The target was a polymerase nucleotidyl transferase domain-containing protein from Cyanophyceae. Its site combined a helical stretch with neighbouring loops and offered a mixture of acidic, polar and hydrophobic side chains. The binder was a nanobody (VHH). Every structure and binding outcome described here was computed, not measured.

Target sequence: MLNQPISTVLTQVQQKLKQLYGEQLEKLILYGSQARGTAQPDSDIDILIVLKDVFNYSQESEKISQLIADLCLEYNVLISCAFANSEQLENYDSGFFGNVRKDGLVI

Starting nanobody: QLQLVESGGGLVQAGGSLRLSCTASGSISVAGWFRQGPGKEREFVAVINRNGSSAFYVDSVKGRFTISRDNAKNTLYLQMNSLKSEDTAVYYCAAKSDSDDGTRYWGKGTRVTVSS

Backbone model:
């Protein structure tokens, strides 16, 4: 269960990323300790940004970095963002994507 | 009102290292480093959580820069290794006070110049 401050942060992340990516944004997935319900007070918020098409990781990371940093300082929490497309999310045989498929929550 | 004072900037040759410090006048929560290069807008560099256990970096500095903090001294650090000319900028720290309801404070910046 997410506490009240994290749900506020997630709403802001959703709104800002939807504005930034528009139709390119397929979905957002909360993963990690927040999604598992094992988070501690200083735990990060881990977000997977799922884009519809092929992307350049460094380019997308740069594109969001200022926005995310501002939210981190505004809400006093670190927000870690990773990127994938639907093919990677559904088909890549990795520990990371396996855990996201297992524990992730679409937000 | 929280005050943030950066230090450690200077002139360094490419490939070299610098360590920046940011000393706060009181306890700080989430904190970070930003930079503004000549003729550019301010950009994010790194951010660290309150207890220092987790940090994130802009992709262009990953593996070269390390943010850290010493909460007993109310001080934030940026270790900058393998410096490149594109790292030339004024570096600013930003933080929120533990006692304020969300006001973000900025230092006045410290200049880093990386020469070839």
């Amino acid at each position: 269960m997410l506490n009240q401050p994290i749900s506020t942060v997630l709403t802001q992340v959703q709104q800002k990323l939807k504005q930034l990516y528009g139709e390119q944004l397929e979905k957002l997935i909360l993963y990690g300790s927040q999604a598992r319900g094992t988070a501690q007070p200083d735990s990060d918020i881990d977000i997977l940004i799922v884009l519809k098409d092929v992307f350049n990781y460094s380019q997308e990371s740069e594109k969001i970095s200022q926005l995310i940093a501002d939210l981190c300082l505004e809400y006093n929490v670190l927000i870690s963002c990773a990127f994938a497309n639907s093919e990677q999310l559904e088909n890549y045989d990795s520990g990371f994507f396996g855990n996201v498929r297992k524990d992730g929550l679409v937000i | 009102q929280l005050q943030l004072v950066e230090s450690g900037g200077g002139l360094v040759q490419a490939g070299g290292s610098l360590r920046l410090s940011c000393t706060a006048s009181g306890s700080i929560s989430v904190a970070g480093w930003f930079r503004q290069g000549p003729g550019k807008e301010r950009e994010f560099v790194a951010v660290i959580n309150r207890n220092g256990s987790s940090a994130f970096y802009v992709d262009s500095v990953k593996g070269r820069f390390t943010i850290s903090r010493d909460n007993a001294k109310n001080t934030l650090y940026l270790q900058m290794n393998s410096l490149k000319s594109e790292d030339t900028a004024v570096y600013y720290c930003a933080a929120k006070s533990d006692s304020d309801d969300g006001t973000r404070y900025w230092g006045k910046g410290t200049r880093v110049t990386v020469s070839s």

Residues are numbered sequentially along each chain, not by an antibody scheme. Each step made an edit to the nanobody and compared the result with the reference, meaning the best design up to that point.

The first step was Asn49Gln, and predicted binding after it was far weaker. The nanobody's Asn49 had rested against Leu78 in a target loop, whereas the variant could not be placed reliably on the target. Glutamine keeps the amide but adds a methylene, so the extra reach may have been a poor fit here.

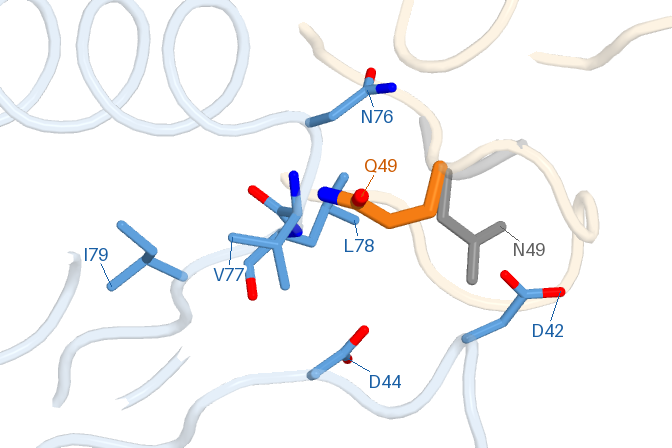
Asn49Gln laid onto the earlier pose near target Asp42, Asp44 and Leu78, with the old side chain gray, the new one orange and target residues blue. The close-ups each come from a single predicted structure, whose polar contacts are dashed; a bond that most other predictions lack is treated as absent in the text.

Ser54Tyr versus the reference gave a large advantage in predicted binding to the reference. The serine had formed a hydrogen bond with target Asp44, and no dependable pose emerged with tyrosine. Both have a hydroxyl, but tyrosine carries it at the end of a bulky ring, probably too far out to serve the same partner.

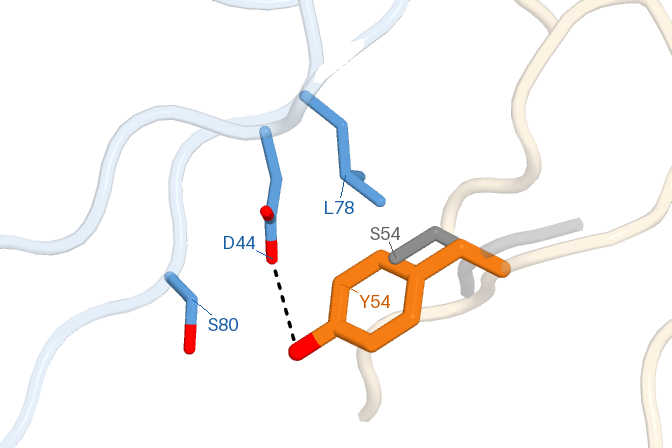
Ser54Tyr with target Asp44, Leu78 and Ser80.

With Lys96Arg, predicted binding went up. Lysine had hydrogen-bonded to the backbone of target Leu73 and Glu74 and packed against both. Arginine kept those bonds and packed against target Leu73 and Asn76. Its flat guanidinium group offers several hydrogen-bond donors, which may suit the carbonyls exposed at the end of a helix. This variant became the reference.

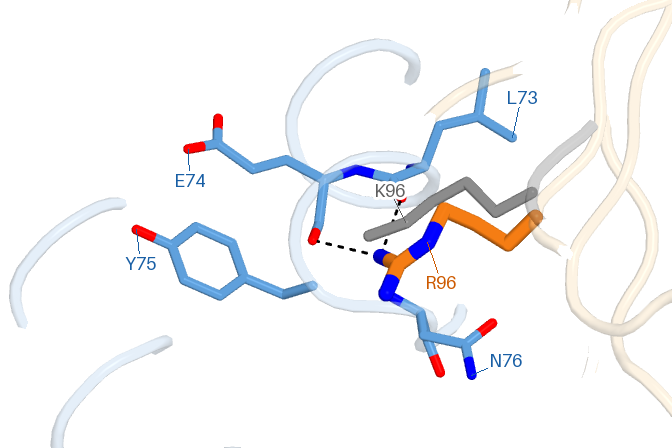
Lys96Arg with target Leu73, Glu74, Tyr75 and Asn76.

In the presence of Val30Tyr, modelled binding appeared greatly diminished. Valine had nestled against target Leu73, Asn76 and Val77 while making a backbone hydrogen bond with that asparagine. The tyrosine variant had no trustworthy placement, plausibly because its ring could not fit where the compact valine had.

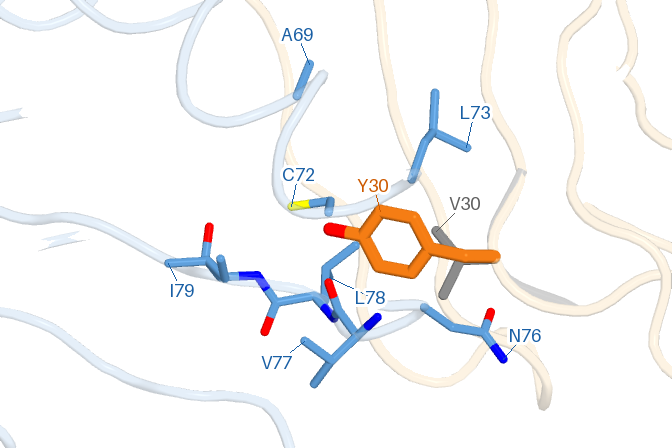
Val30Tyr laid onto the earlier pose, with target Cys72, Leu73, Asn76, Val77 and Leu78.

Binding after Ala55Glu was predicted to be far weaker. Both side chains only grazed target Leu78. Elsewhere, the nanobody's Val47 lost contact with that leucine and its Ser54 gained contact, while its Arg96 picked up target Glu74. These small shifts did not explain so large a loss, although adding negative charge near an acidic site may have contributed.

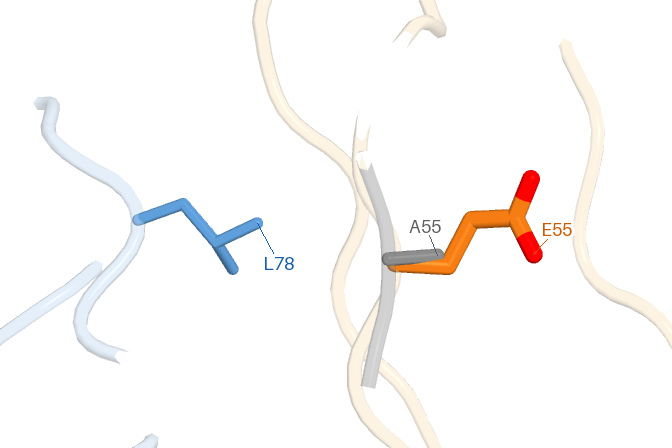
Ala55Glu with target Leu78.

Set against Val47Glu, the reference held a wide advantage in computed binding. Valine had packed against target Leu78, and the glutamate variant yielded no reliable complex. A carboxylate is costly to remove from water, and a leucine neighbour would probably offer little in return.

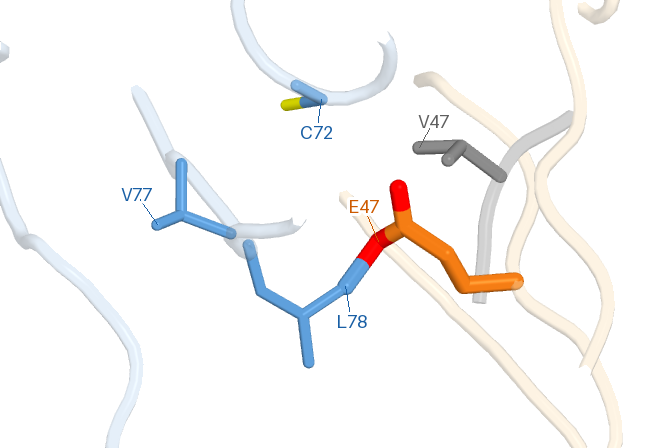
Val47Glu with target Cys72, Val77 and Leu78.

The next step was Ser29Gly, and predicted binding rose. Serine's hydrogen bond to target Asn76 gave way to a glancing contact, and the nanobody's Val47 came off target Leu78. In exchange, its Asn49 gained a hydrogen bond to target Asp44 and its Arg50 settled against target Asp42. Glycine's backbone freedom may have let the nanobody sit better overall, which is a reason to look beyond the edited residue. The edit joined Lys96Arg in the reference.

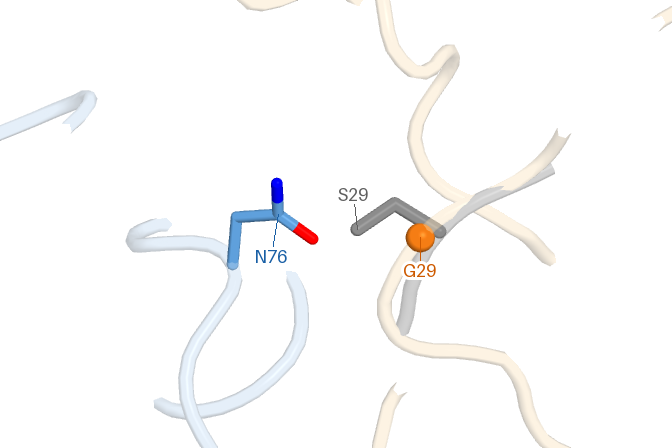
Ser29Gly with target Asn76.

With Arg50Asp present, modelled binding appeared diminished. Arginine had lain against target Asp42, whereas aspartate merely brushed target Asn76. Some contacts formed elsewhere, but the losses included the hydrogen bond from the nanobody's Asn49 to target Asp44. Reversing a positive charge beside this acidic loop was a likely cause.

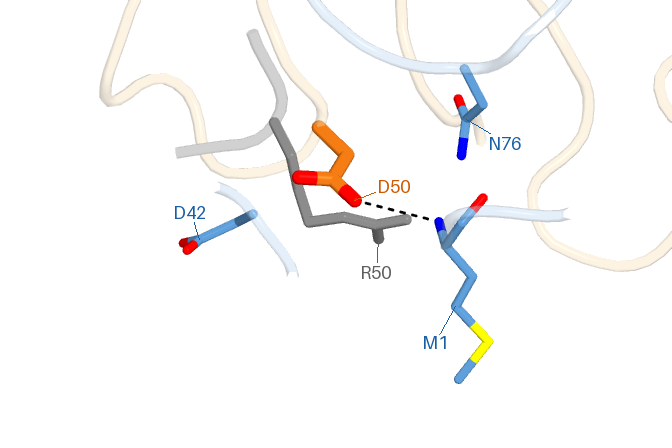
Arg50Asp with target Met1, Asp42 and Asn76.

Predicted binding after Asn49Pro was much weaker. In this reference, asparagine both hydrogen-bonded to target Asp44 and touched target Leu78, and the proline variant could not be positioned with confidence. Proline donates no hydrogen bond and restricts the backbone, and either property could have mattered.

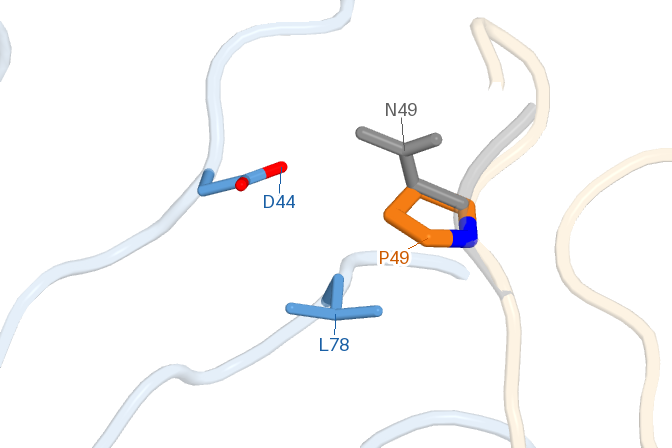
Asn49Pro laid onto the earlier pose, with target Asp44 and Leu78.

Between Arg50Met and the reference, predicted binding favored the reference. Methionine packed against target Asn76 instead of target Asp42. Hydrogen bonds from the nanobody's Asp59 to target Glu62 and from its Arg96 to target Leu73 also disappeared, though other contacts formed. Since a long neutral side chain fell short, as the acidic one had, positive charge seemed to matter here.

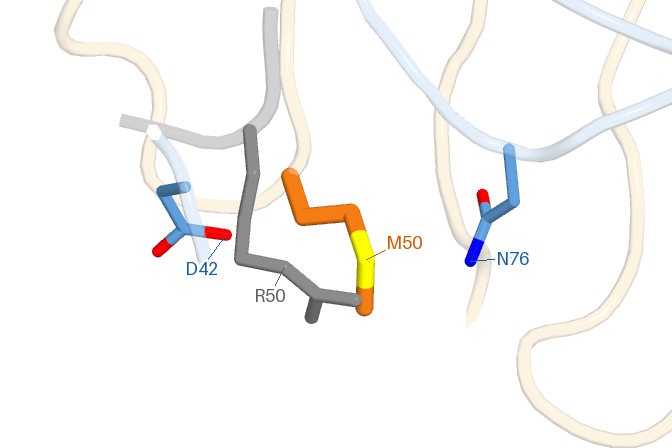
Arg50Met with target Asp42 and Asn76.

With Asn49Thr, computed binding went down sharply. Asparagine's contacts with target Asp44 and Leu78 could not be compared with new ones, because no credible pose was found. Threonine is also polar, but it is shorter and branches close to the backbone, so it may have been unable to reach both partners.

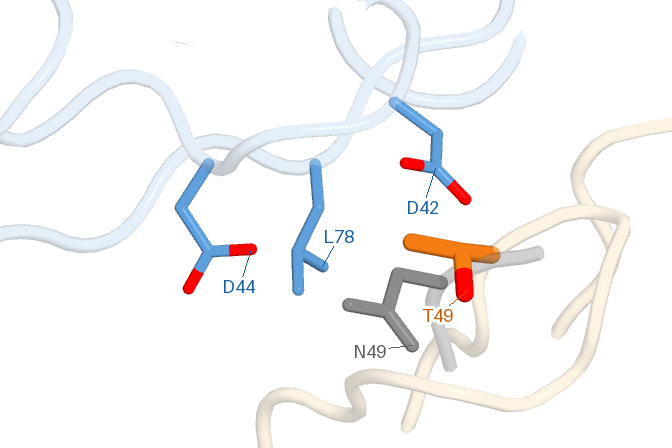
Asn49Thr laid onto the earlier pose, with target Asp42, Asp44 and Leu78.

In the presence of Phe56His, predicted binding appeared greatly reduced. This phenylalanine, modelled against target Leu78 at the start, by now lay along the target helix on Ser65, Ile68, Ala69 and Cys72. Histidine instead met target Leu78 and Ser80. Despite some new packing elsewhere, the nanobody's Asn49 and Arg50 lost their contacts with the acidic loop. The smaller, more polar ring was presumably a poor match for the largely nonpolar helix face.

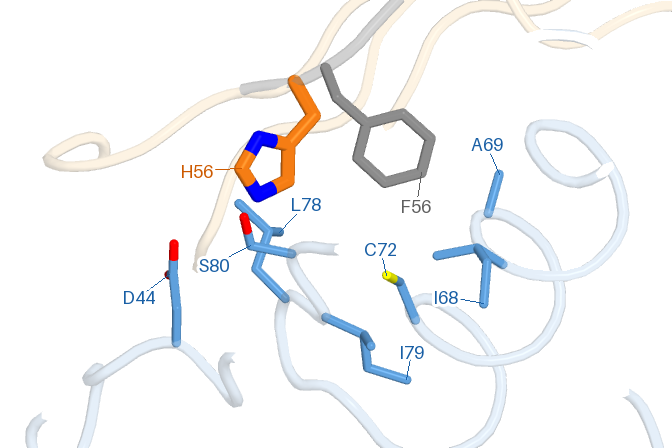
Phe56His with target Ile68, Ala69, Cys72, Leu78 and Ser80.

Binding after Phe56Tyr was predicted to be weaker. Phenylalanine's packing on the helix was replaced by faint contacts with target Ser61, Ile64, Ile68, Leu78 and Cys81, and the nanobody's Phe44 stopped packing against target Gln66. The penalty was smaller than with histidine, but both results suggested a preference for a ring without polar atoms.

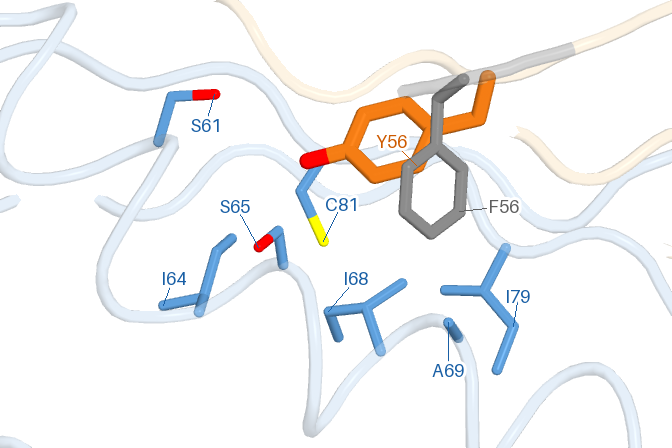
Phe56Tyr with target Ser61, Ile64, Ser65, Ile68 and Cys81.

With Arg50Lys, expected binding went up. Lysine preserved arginine's packing against target Asp42 and added a salt bridge to it. Both residues are positive, so the gain probably came from where lysine could place its charge. This fitted the poorer results for aspartate and methionine, and the edit was carried into the reference with Ser29Gly+Lys96Arg.

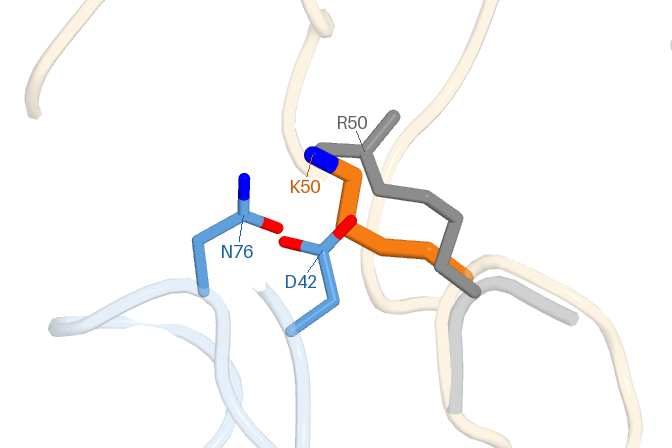
Arg50Lys with target Asp42 and Asn76.

Arg104Leu versus the reference left the advantage in predicted binding with the reference. Arginine had packed against target Asp70 and Leu73, forming a salt bridge with the aspartate and a hydrogen bond to its backbone. Leucine retained only the contact with target Leu73, which the nanobody's Val30 in turn lost. Hydrophobic packing alone apparently could not replace the polar interactions.

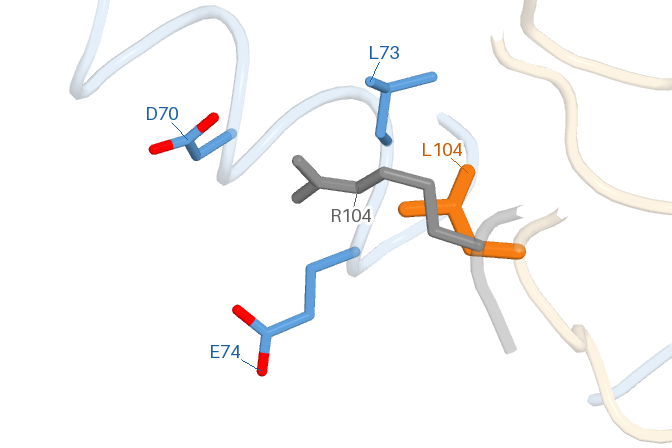
Arg104Leu with target Asp70, Leu73 and Glu74.

With Asn49Lys in place, modelled binding appeared diminished. Lysine kept the contact with target Leu78, replaced the hydrogen bond to target Asp44 with a salt bridge, and engaged target Asp42 through packing and a bond to its backbone. However, the nanobody's Lys50 lost both its packing and its salt bridge with target Asp42. The adjacent lysines may have competed for one acidic loop, so that one gained at the other's expense.

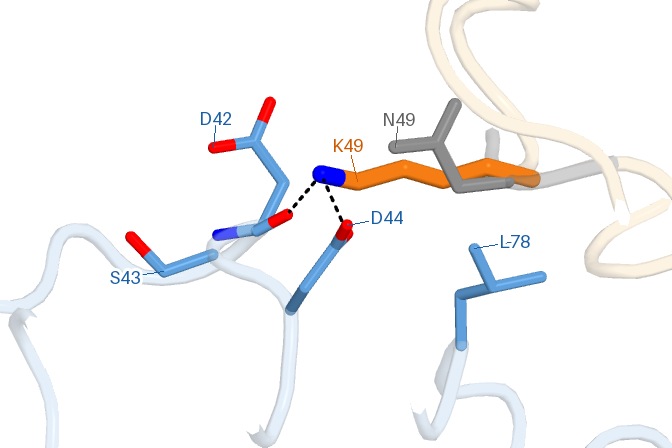
Asn49Lys with target Asp42, Ser43, Asp44 and Leu78.

The best design of the series was Ser29Gly+Arg50Lys+Lys96Arg. It was predicted to bind far better than the starting nanobody, and its interface was modelled with confidence.

Final nanobody: QLQLVESGGGLVQAGGSLRLSCTASGSIGVAGWFRQGPGKEREFVAVINKNGSSAFYVDSVKGRFTISRDNAKNTLYLQMNSLKSEDTAVYYCAARSDSDDGTRYWGKGTRVTVSS

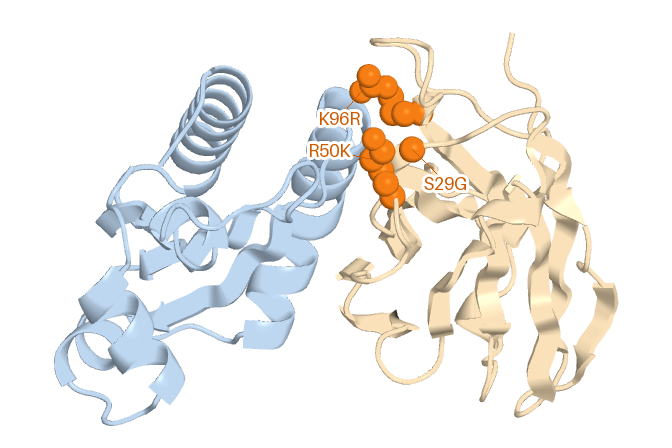
The whole final complex, with the target pale blue, the nanobody pale orange and the side chains changed by Ser29Gly+Arg50Lys+Lys96Arg as orange spheres.

Overall, the predictions favored nonpolar packing along the target helix, supported by well-placed positive charges. In the nanobody, Phe44 and Phe56 covered the helix between target Ser65 and Ala69, while Phe34 and the compact Val30 met target Leu73. The preferred charges were Lys50 for target Asp42, Arg104 for target Asp70, and Arg96 for the backbone of target Leu73 and Glu74. The nanobody's small polar Asn49 and Ser54 suited target Asp44, and glycine was preferred to serine at its position 29.

On the nanobody side, the predictions argued against bulky rings at positions 30 and 54, acidic residues at 47, 50 and 55, more polar rings at 56, and loss of positive charge at 50 or 104. They also disfavored every replacement tried for its Asn49, even one that made a salt bridge of its own.